Fitting a nanobody to a ferredoxin domain

The target is a (2Fe-2S) ferredoxin domain-containing protein from a Leptospiraceae bacterium. Its helices and loops mix charged groups with greasy side chains, so a binder must bury nonpolar surface without stranding charges away from water. All structures and binding effects here are computed, not measured.

Target sequence: MENYYESHIFVCENQREPGKRISCGNQNSLEIRNYLKSEVKGRGLSKKIRINSSGCLDRCEEGPVLVAYPKGDWFCIHNLEEAERFLENYVYSENKESISNLELKKTRE

Starting nanobody: QVQLVESGGGSVQAGGSLRLSCAASGSTISTYAMAWFRQAPGKGREGVAVIVVRPRYADAVKGRFTISQDNAKNTLYLQMNSLKPEDTAMYYCAAVPIGRYNSGSLSPEFYDYWGQGTQVTVSS

Computed backbone of the complex, before any changes:
Amino acid sequence: MENYYESHIFVCENQREPGKRISCGNQNSLEIRNYLKSEVKGRGLSKKIRINSSGCLDRCEEGPVLVAYPKGDWFCIHNLEEAERFLENYVYSENKESISNLELKKTRE
Amino acid sequence: QVQLVESGGGSVQAGGSLRLSCAASGSTISTYAMAWFRQAPGKGREGVAVIVVRPRYADAVKGRFTISQDNAKNTLYLQMNSLKPEDTAMYYCAAVPIGRYNSGSLSPEFYDYWGQGTQVTVSS
């Protein structure tokens, strides 16, 4: 069965007030999401690859997180250089192993 | 499905510059990983540069060559500066759909579509 998008990526942009629990929005996730979306749109791939913001994904303590479907893979992306590597090696290629240092566990434990 | 036609080759003295163009038709190049390869006489085809998110280059051309693409013109470019006699080769434009791209590879077996080539000759 074909999915509506070949890749659907949710970038956590949850923000919390100062002094509260750490959040992805306080860790620059908006810049990361804007970059990813702009790159995909600039290549004319928006019908195949979707970049959405999300609220809390319950993993903000692991850094700015995103999750990609349909595979259910999780990543922590701290800056634009890591976002470039994510696009090139995961979204645009099947070379997840080259960015394994950015990958988070898919299961709880 | 994409057709690629290179142009801009020619003869130049060492230290000179050339700009190669690869005009694409039949598909938009923004959905492909685009690359330049070259083949010197008696040698195999070797990767020169590839562009997907960022440009990547063979060590032999870093700092001298620049790959770029203009999606509006559906054209890939290779700016070659500080040319050396060892840059003499037939230069080829190559493409592979993004979904089949193997990142980090400048190997010719990973590219599906090829142009006919344009000759670059650098005299000393």

Numbering runs sequentially along each chain, without an antibody scheme. Every swap is in the nanobody, and each mutant is compared with the parent, the best design so far.

1. Q: The first mutant swaps S to G at position 30 in CDR1 and V to F at position 53 in CDR2. The starting design has no reliable pose, so the old contacts are unknown. What happens to target engagement? A: It probably weakens. The mutant's placement is also uncertain, and neither swap can be blamed alone.

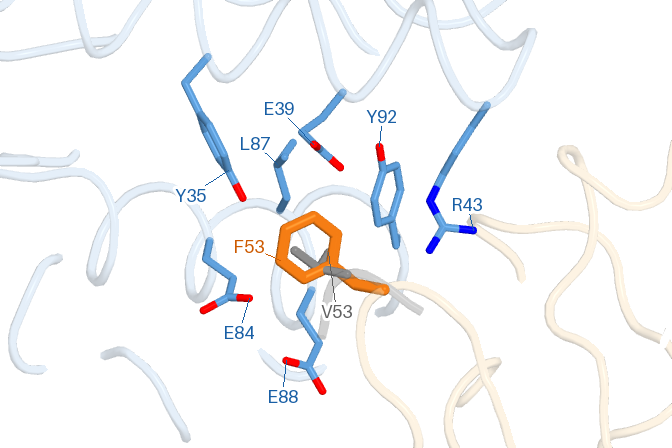
V to F at position 53 near target E39, L87 and Y92, with the old side chain gray, the new orange and target residues blue. Here and below, any dashes link polar atoms that lie close in one sampled model; some don't hold up in repeat predictions, and the text doesn't count them.

2. Q: I98 in CDR3 likewise has no known partners. Does I to A at position 98 strengthen, weaken or preserve binding? A: It weakens it, by this estimate. Alanine offers less nonpolar surface, but there are no dependable contacts to explain the result.

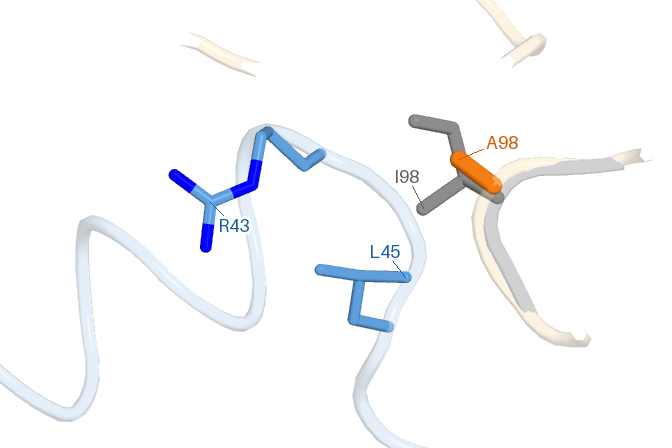
I to A at position 98 near target R43 and L45, with the old binder laid onto the new pose.

3. Q: S to D at position 30 puts a negative charge on a residue whose contacts are still unknown. Is this mutant worse at binding than the parent? A: Yes, it is predicted to be worse. Neither design docks convincingly, so the cause stays open.

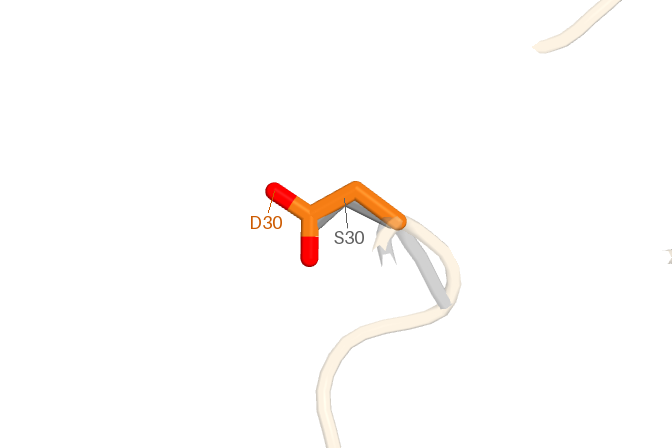
S to D at position 30, with the old binder laid onto the new pose and no target residue close enough to draw.

4. Q: V to I at position 53 adds one carbon to a side chain with no established contacts. Is binding stronger or weaker? A: Far stronger, in the prediction, and a credible pose appears. I53 nestles against target E39, E84, L87, E88 and Y92, and its backbone hydrogen-bonds to E88. The extra carbon probably fills a hollow lined by leucine, tyrosine and the glutamates' nonpolar stems. This mutant becomes the parent.

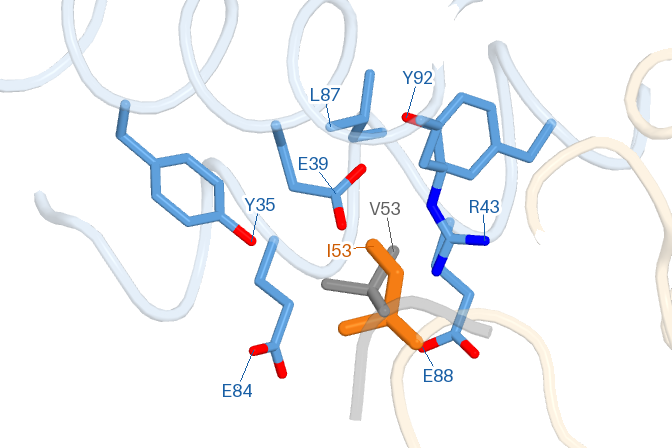
V to I at position 53 among target E39, E84, L87, E88 and Y92.

5. Q: In this parent, S30 lies against target R43, with hydrogen bonds involving each residue's backbone. What does S to D at position 30 now do to engagement? A: It probably weakens it greatly, and the pose becomes unreliable. Aspartate beside arginine sounds attractive, but it cannot donate a hydrogen bond as serine's hydroxyl does, which may be what the target's backbone needs.

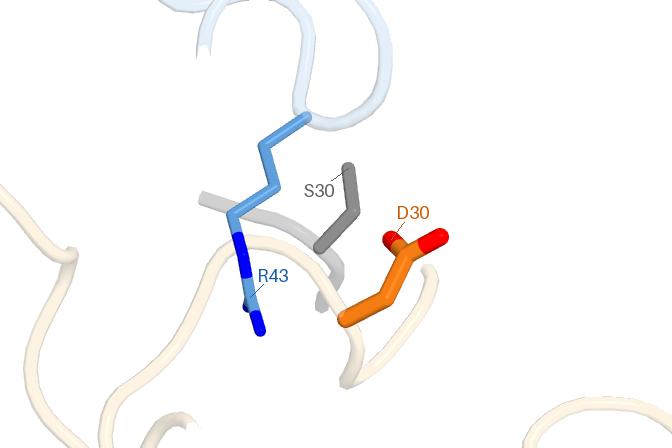
S to D at position 30 beside target R43.

6. Q: In CDR3, G99 makes a backbone-to-backbone hydrogen bond with target Y92, while R100 only brushes target Y92, S93 and E94. What is your estimate for G to F at position 99 with R to Y at position 100? A: Binding weakens, by this estimate. F99 reaches target L45, K48, I49 and Y92 but loses the backbone bond, and Y100 finds no lasting partner. Binder T31 and I98 leave target L45, and binder S103 loses its bond to the target's Y92 backbone. The ring may displace its neighbors, though the two swaps cannot be separated.

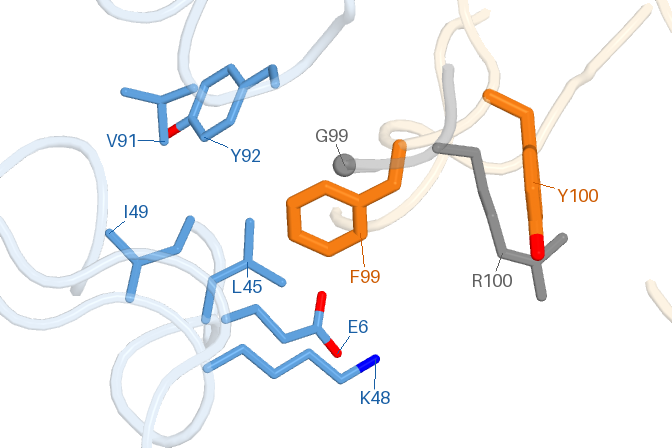
G to F at position 99 and R to Y at position 100, with target L45, K48, I49 and Y92.

7. Q: Y101 in CDR3 grazes target S93 and E94. Does Y to D at position 101 make a worse binder than the parent? A: Yes, worse as modelled. D101 sits close to target E94, and the two negative charges probably repel.

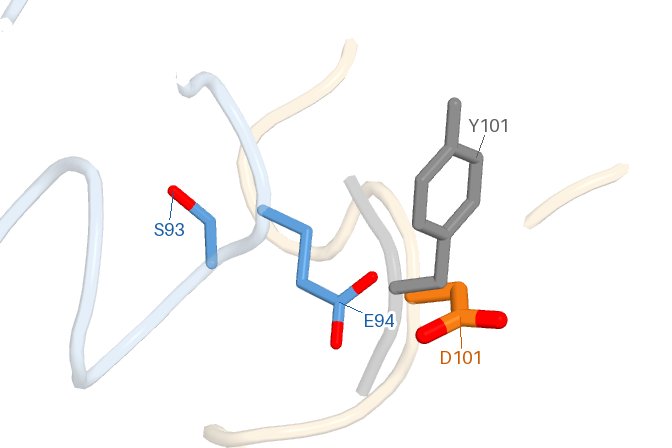
Y to D at position 101 beside target S93 and E94.

8. Q: I98 rests on target R43, L45 and Y92. With I to W at position 98, is binding stronger or weaker? A: It is predicted to be much weaker, with no trustworthy pose. The rigid double ring is probably too bulky for the space between these residues.

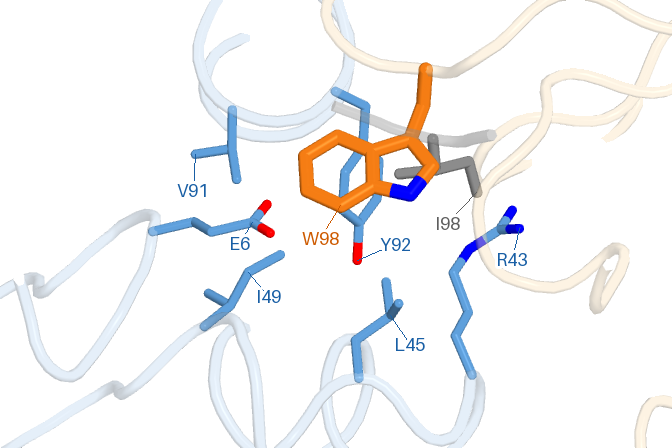
I to W at position 98 near target R43, L45 and Y92.

9. Q: I53 occupies its hollow, and S103 in CDR3 hydrogen-bonds to the backbone of target Y92. How do I to Y at position 53 and S to I at position 103 affect engagement? A: It probably falls sharply, and the placement becomes uncertain. Tyrosine may overfill the hollow, and isoleucine lacks serine's hydroxyl; either change could be responsible.

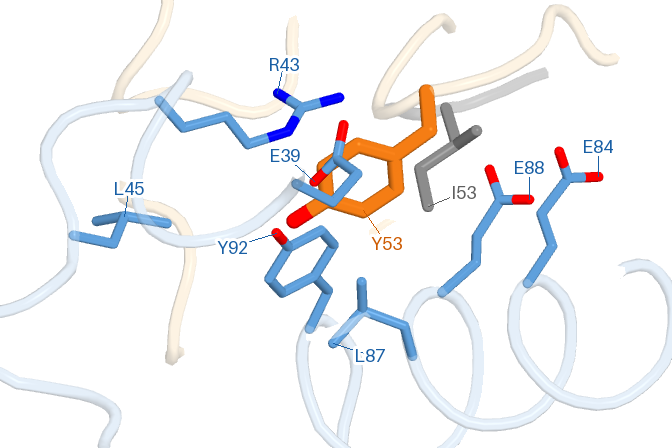
I to Y at position 53 near target E39, L87 and Y92, with the mutant laid onto the parent's pose.

10. Q: Y101 has only its light contact with target S93 and E94. Does Y to S at position 101 strengthen, weaken or preserve binding? A: It roughly preserves it, by this estimate. S101 hydrogen-bonds to target E94 with no clear net gain, so the parent keeps tyrosine. The ring seems dispensable, which suggests that aspartate's problem was its charge.

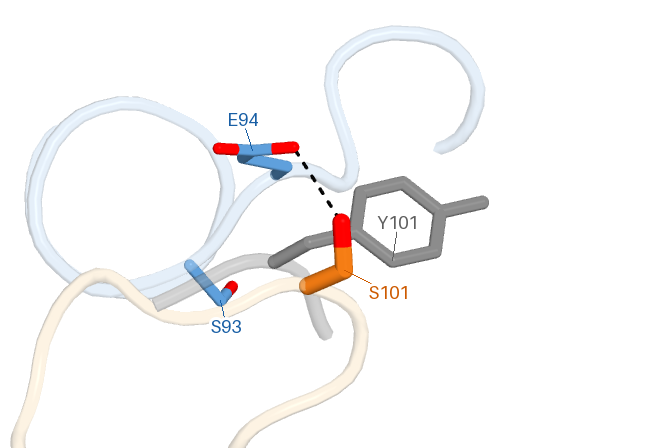
Y to S at position 101 beside target S93 and E94.

11. Q: I53 touches target L87, Y92 and the surrounding glutamates. Is the mutant with I to N at position 53 worse than the parent? A: Yes, its computed binding is far worse, and it has no dependable pose. Asparagine is similar in size but polar, so burying it probably costs hydrogen bonds to water that the hollow cannot replace.

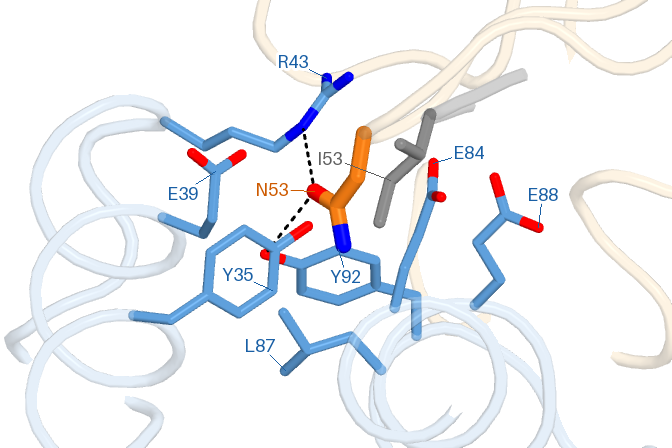
I to N at position 53 near target E39, E84, L87, E88 and Y92.

12. Q: V52 in CDR2 leans on target E88 and Y92, and its backbone hydrogen-bonds to target R43; G104 in CDR3 skims target S93. With V to I at position 52 and G to Q at position 104, is binding stronger or weaker? A: Stronger, as predicted here. I52 keeps R43 and Y92 but not E88, and Q104 lightly meets target E88, N89, S93 and N95. Binder S103 loses its bond to target Y92, while binder Y101 gains backbone hydrogen bonds to target S93 and E94, and binder N102 settles against target N95. CDR3 may sit better along this target loop, though neither swap can take sole credit. Both pass into the new parent.

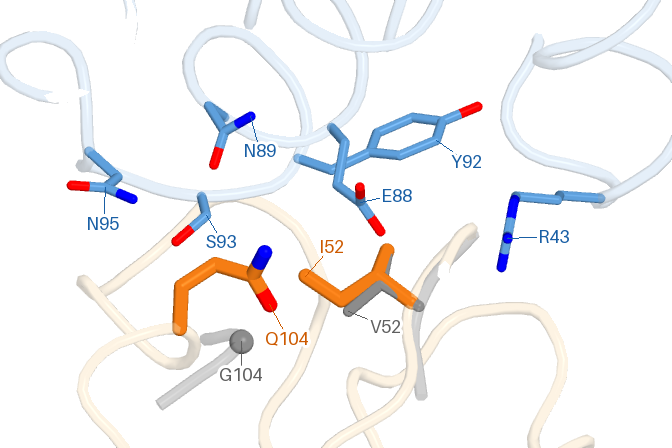
V to I at position 52 and G to Q at position 104, with target R43, E88, Y92, S93 and N95.

13. Q: I98 contacts target R43, L45 and Y92. What follows for engagement from I to L at position 98? A: It probably strengthens. L98 keeps R43 and Y92 but lets go of L45, so the contacts alone do not explain the gain. Leucine's branch, farther from the backbone, may fit more comfortably. This mutant is now the parent.

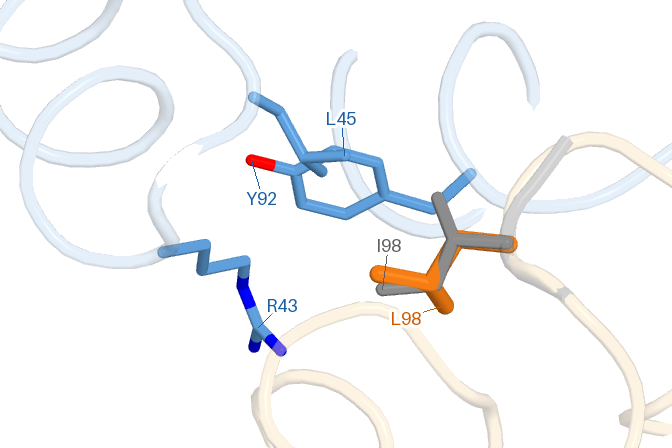
I to L at position 98 beside target R43, L45 and Y92.

14. Q: I53 still touches target E39, E84, L87, E88 and Y92. In this parent, does I to V at position 53 strengthen, weaken or preserve binding? A: It weakens it greatly, by this estimate. V53 retains E84, E88 and Y92 but loses E39, L87 and the backbone bond to E88. Binder Y101 also loses its bond to target S93, and binder N102 leaves target E94. An underfilled hollow seems to loosen the wider interface.

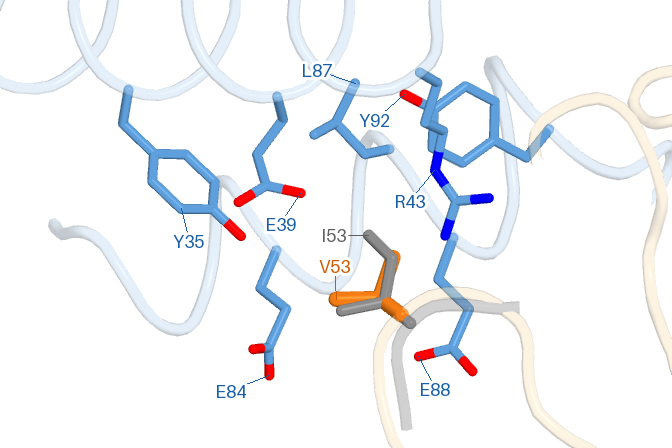
I to V at position 53 among target E39, E84, L87, E88 and Y92.

15. Q: I to G at position 53 removes the side chain from that same hollow. Is this mutant worse at binding than the parent? A: Yes, far worse by prediction, with no convincing pose. Glycine presumably leaves the hollow empty and makes CDR2 floppier.

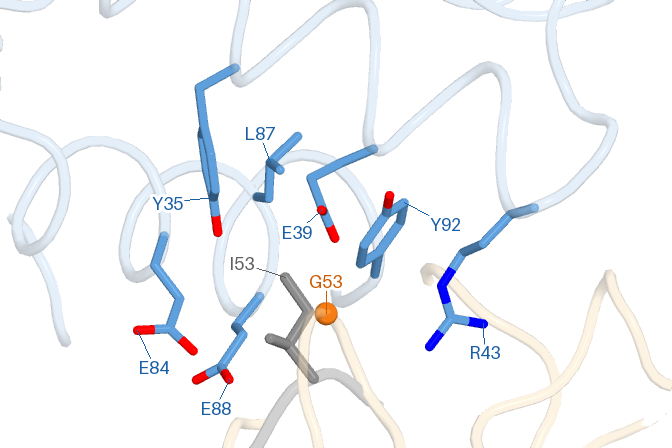
I to G at position 53 near target E39, E84, L87, E88 and Y92.

16. Q: G99 bonds to the backbone of target Y92, and Q104 brushes target E88, N89, S93 and N95. With G to F at position 99 and Q to L at position 104, is binding stronger or weaker? A: It is expected to be weaker. F99 keeps the bond and lies against target L45, K48, I49 and Y92, while L104 meets target E88. However, binder R54 stops pressing on target E84, binder L98 leaves target R43, and binder Y101 loses its bond to target S93. The added bulk may shift the binder, but either swap could be the cause.

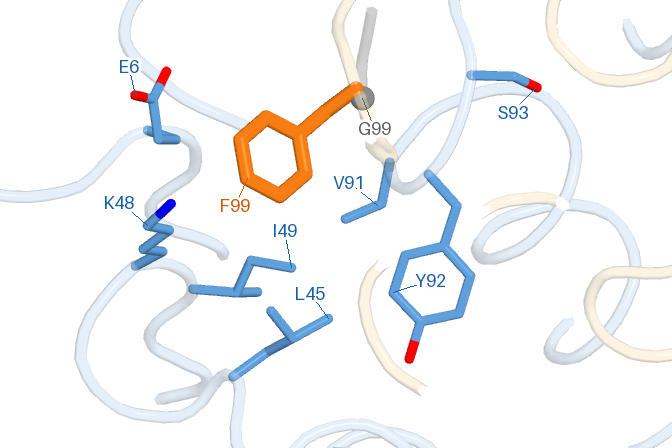
G to F at position 99 near target L45, K48, I49 and Y92.

The best design is mutant 13, with I52, I53, L98 and Q104. It has a confident modelled interface and is predicted to bind far better than the start.

Final nanobody: QVQLVESGGGSVQAGGSLRLSCAASGSTISTYAMAWFRQAPGKGREGVAVIIIRPRYADAVKGRFTISQDNAKNTLYLQMNSLKPEDTAMYYCAAVPLGRYNSQSLSPEFYDYWGQGTQVTVSS

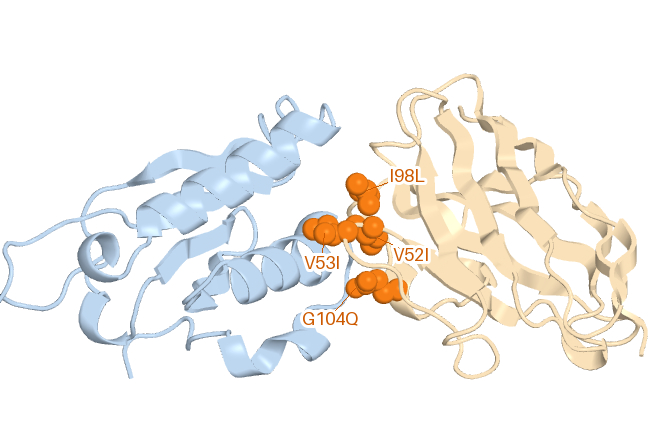
The final complex, with the target pale blue, the binder pale orange and side chains that differ from the start as orange spheres.

What does this target want? Above all, the predictions favor isoleucine at binder position 53, filling the hollow around target L87 and Y92. Beside it, binder I52 covers target Y92 and, in the final model, E88, while binder R54 forms a salt bridge with target E84. Position 98 suits a medium aliphatic side chain, with leucine the best tried, against target R43 and Y92. Binder S30 hydrogen-bonds to target R43, and the backbone of binder G99, Y101 and S103 bonds along target Y92 to E94.

The predictions disfavor smaller or polar residues at binder position 53, tryptophan at 98, and aspartate at 30 or 101. Aromatic rings at 53 and 99 also fare badly, though only tested alongside other swaps. Overall, they favor closely fitted aliphatic side chains and intact backbone hydrogen bonds over added bulk.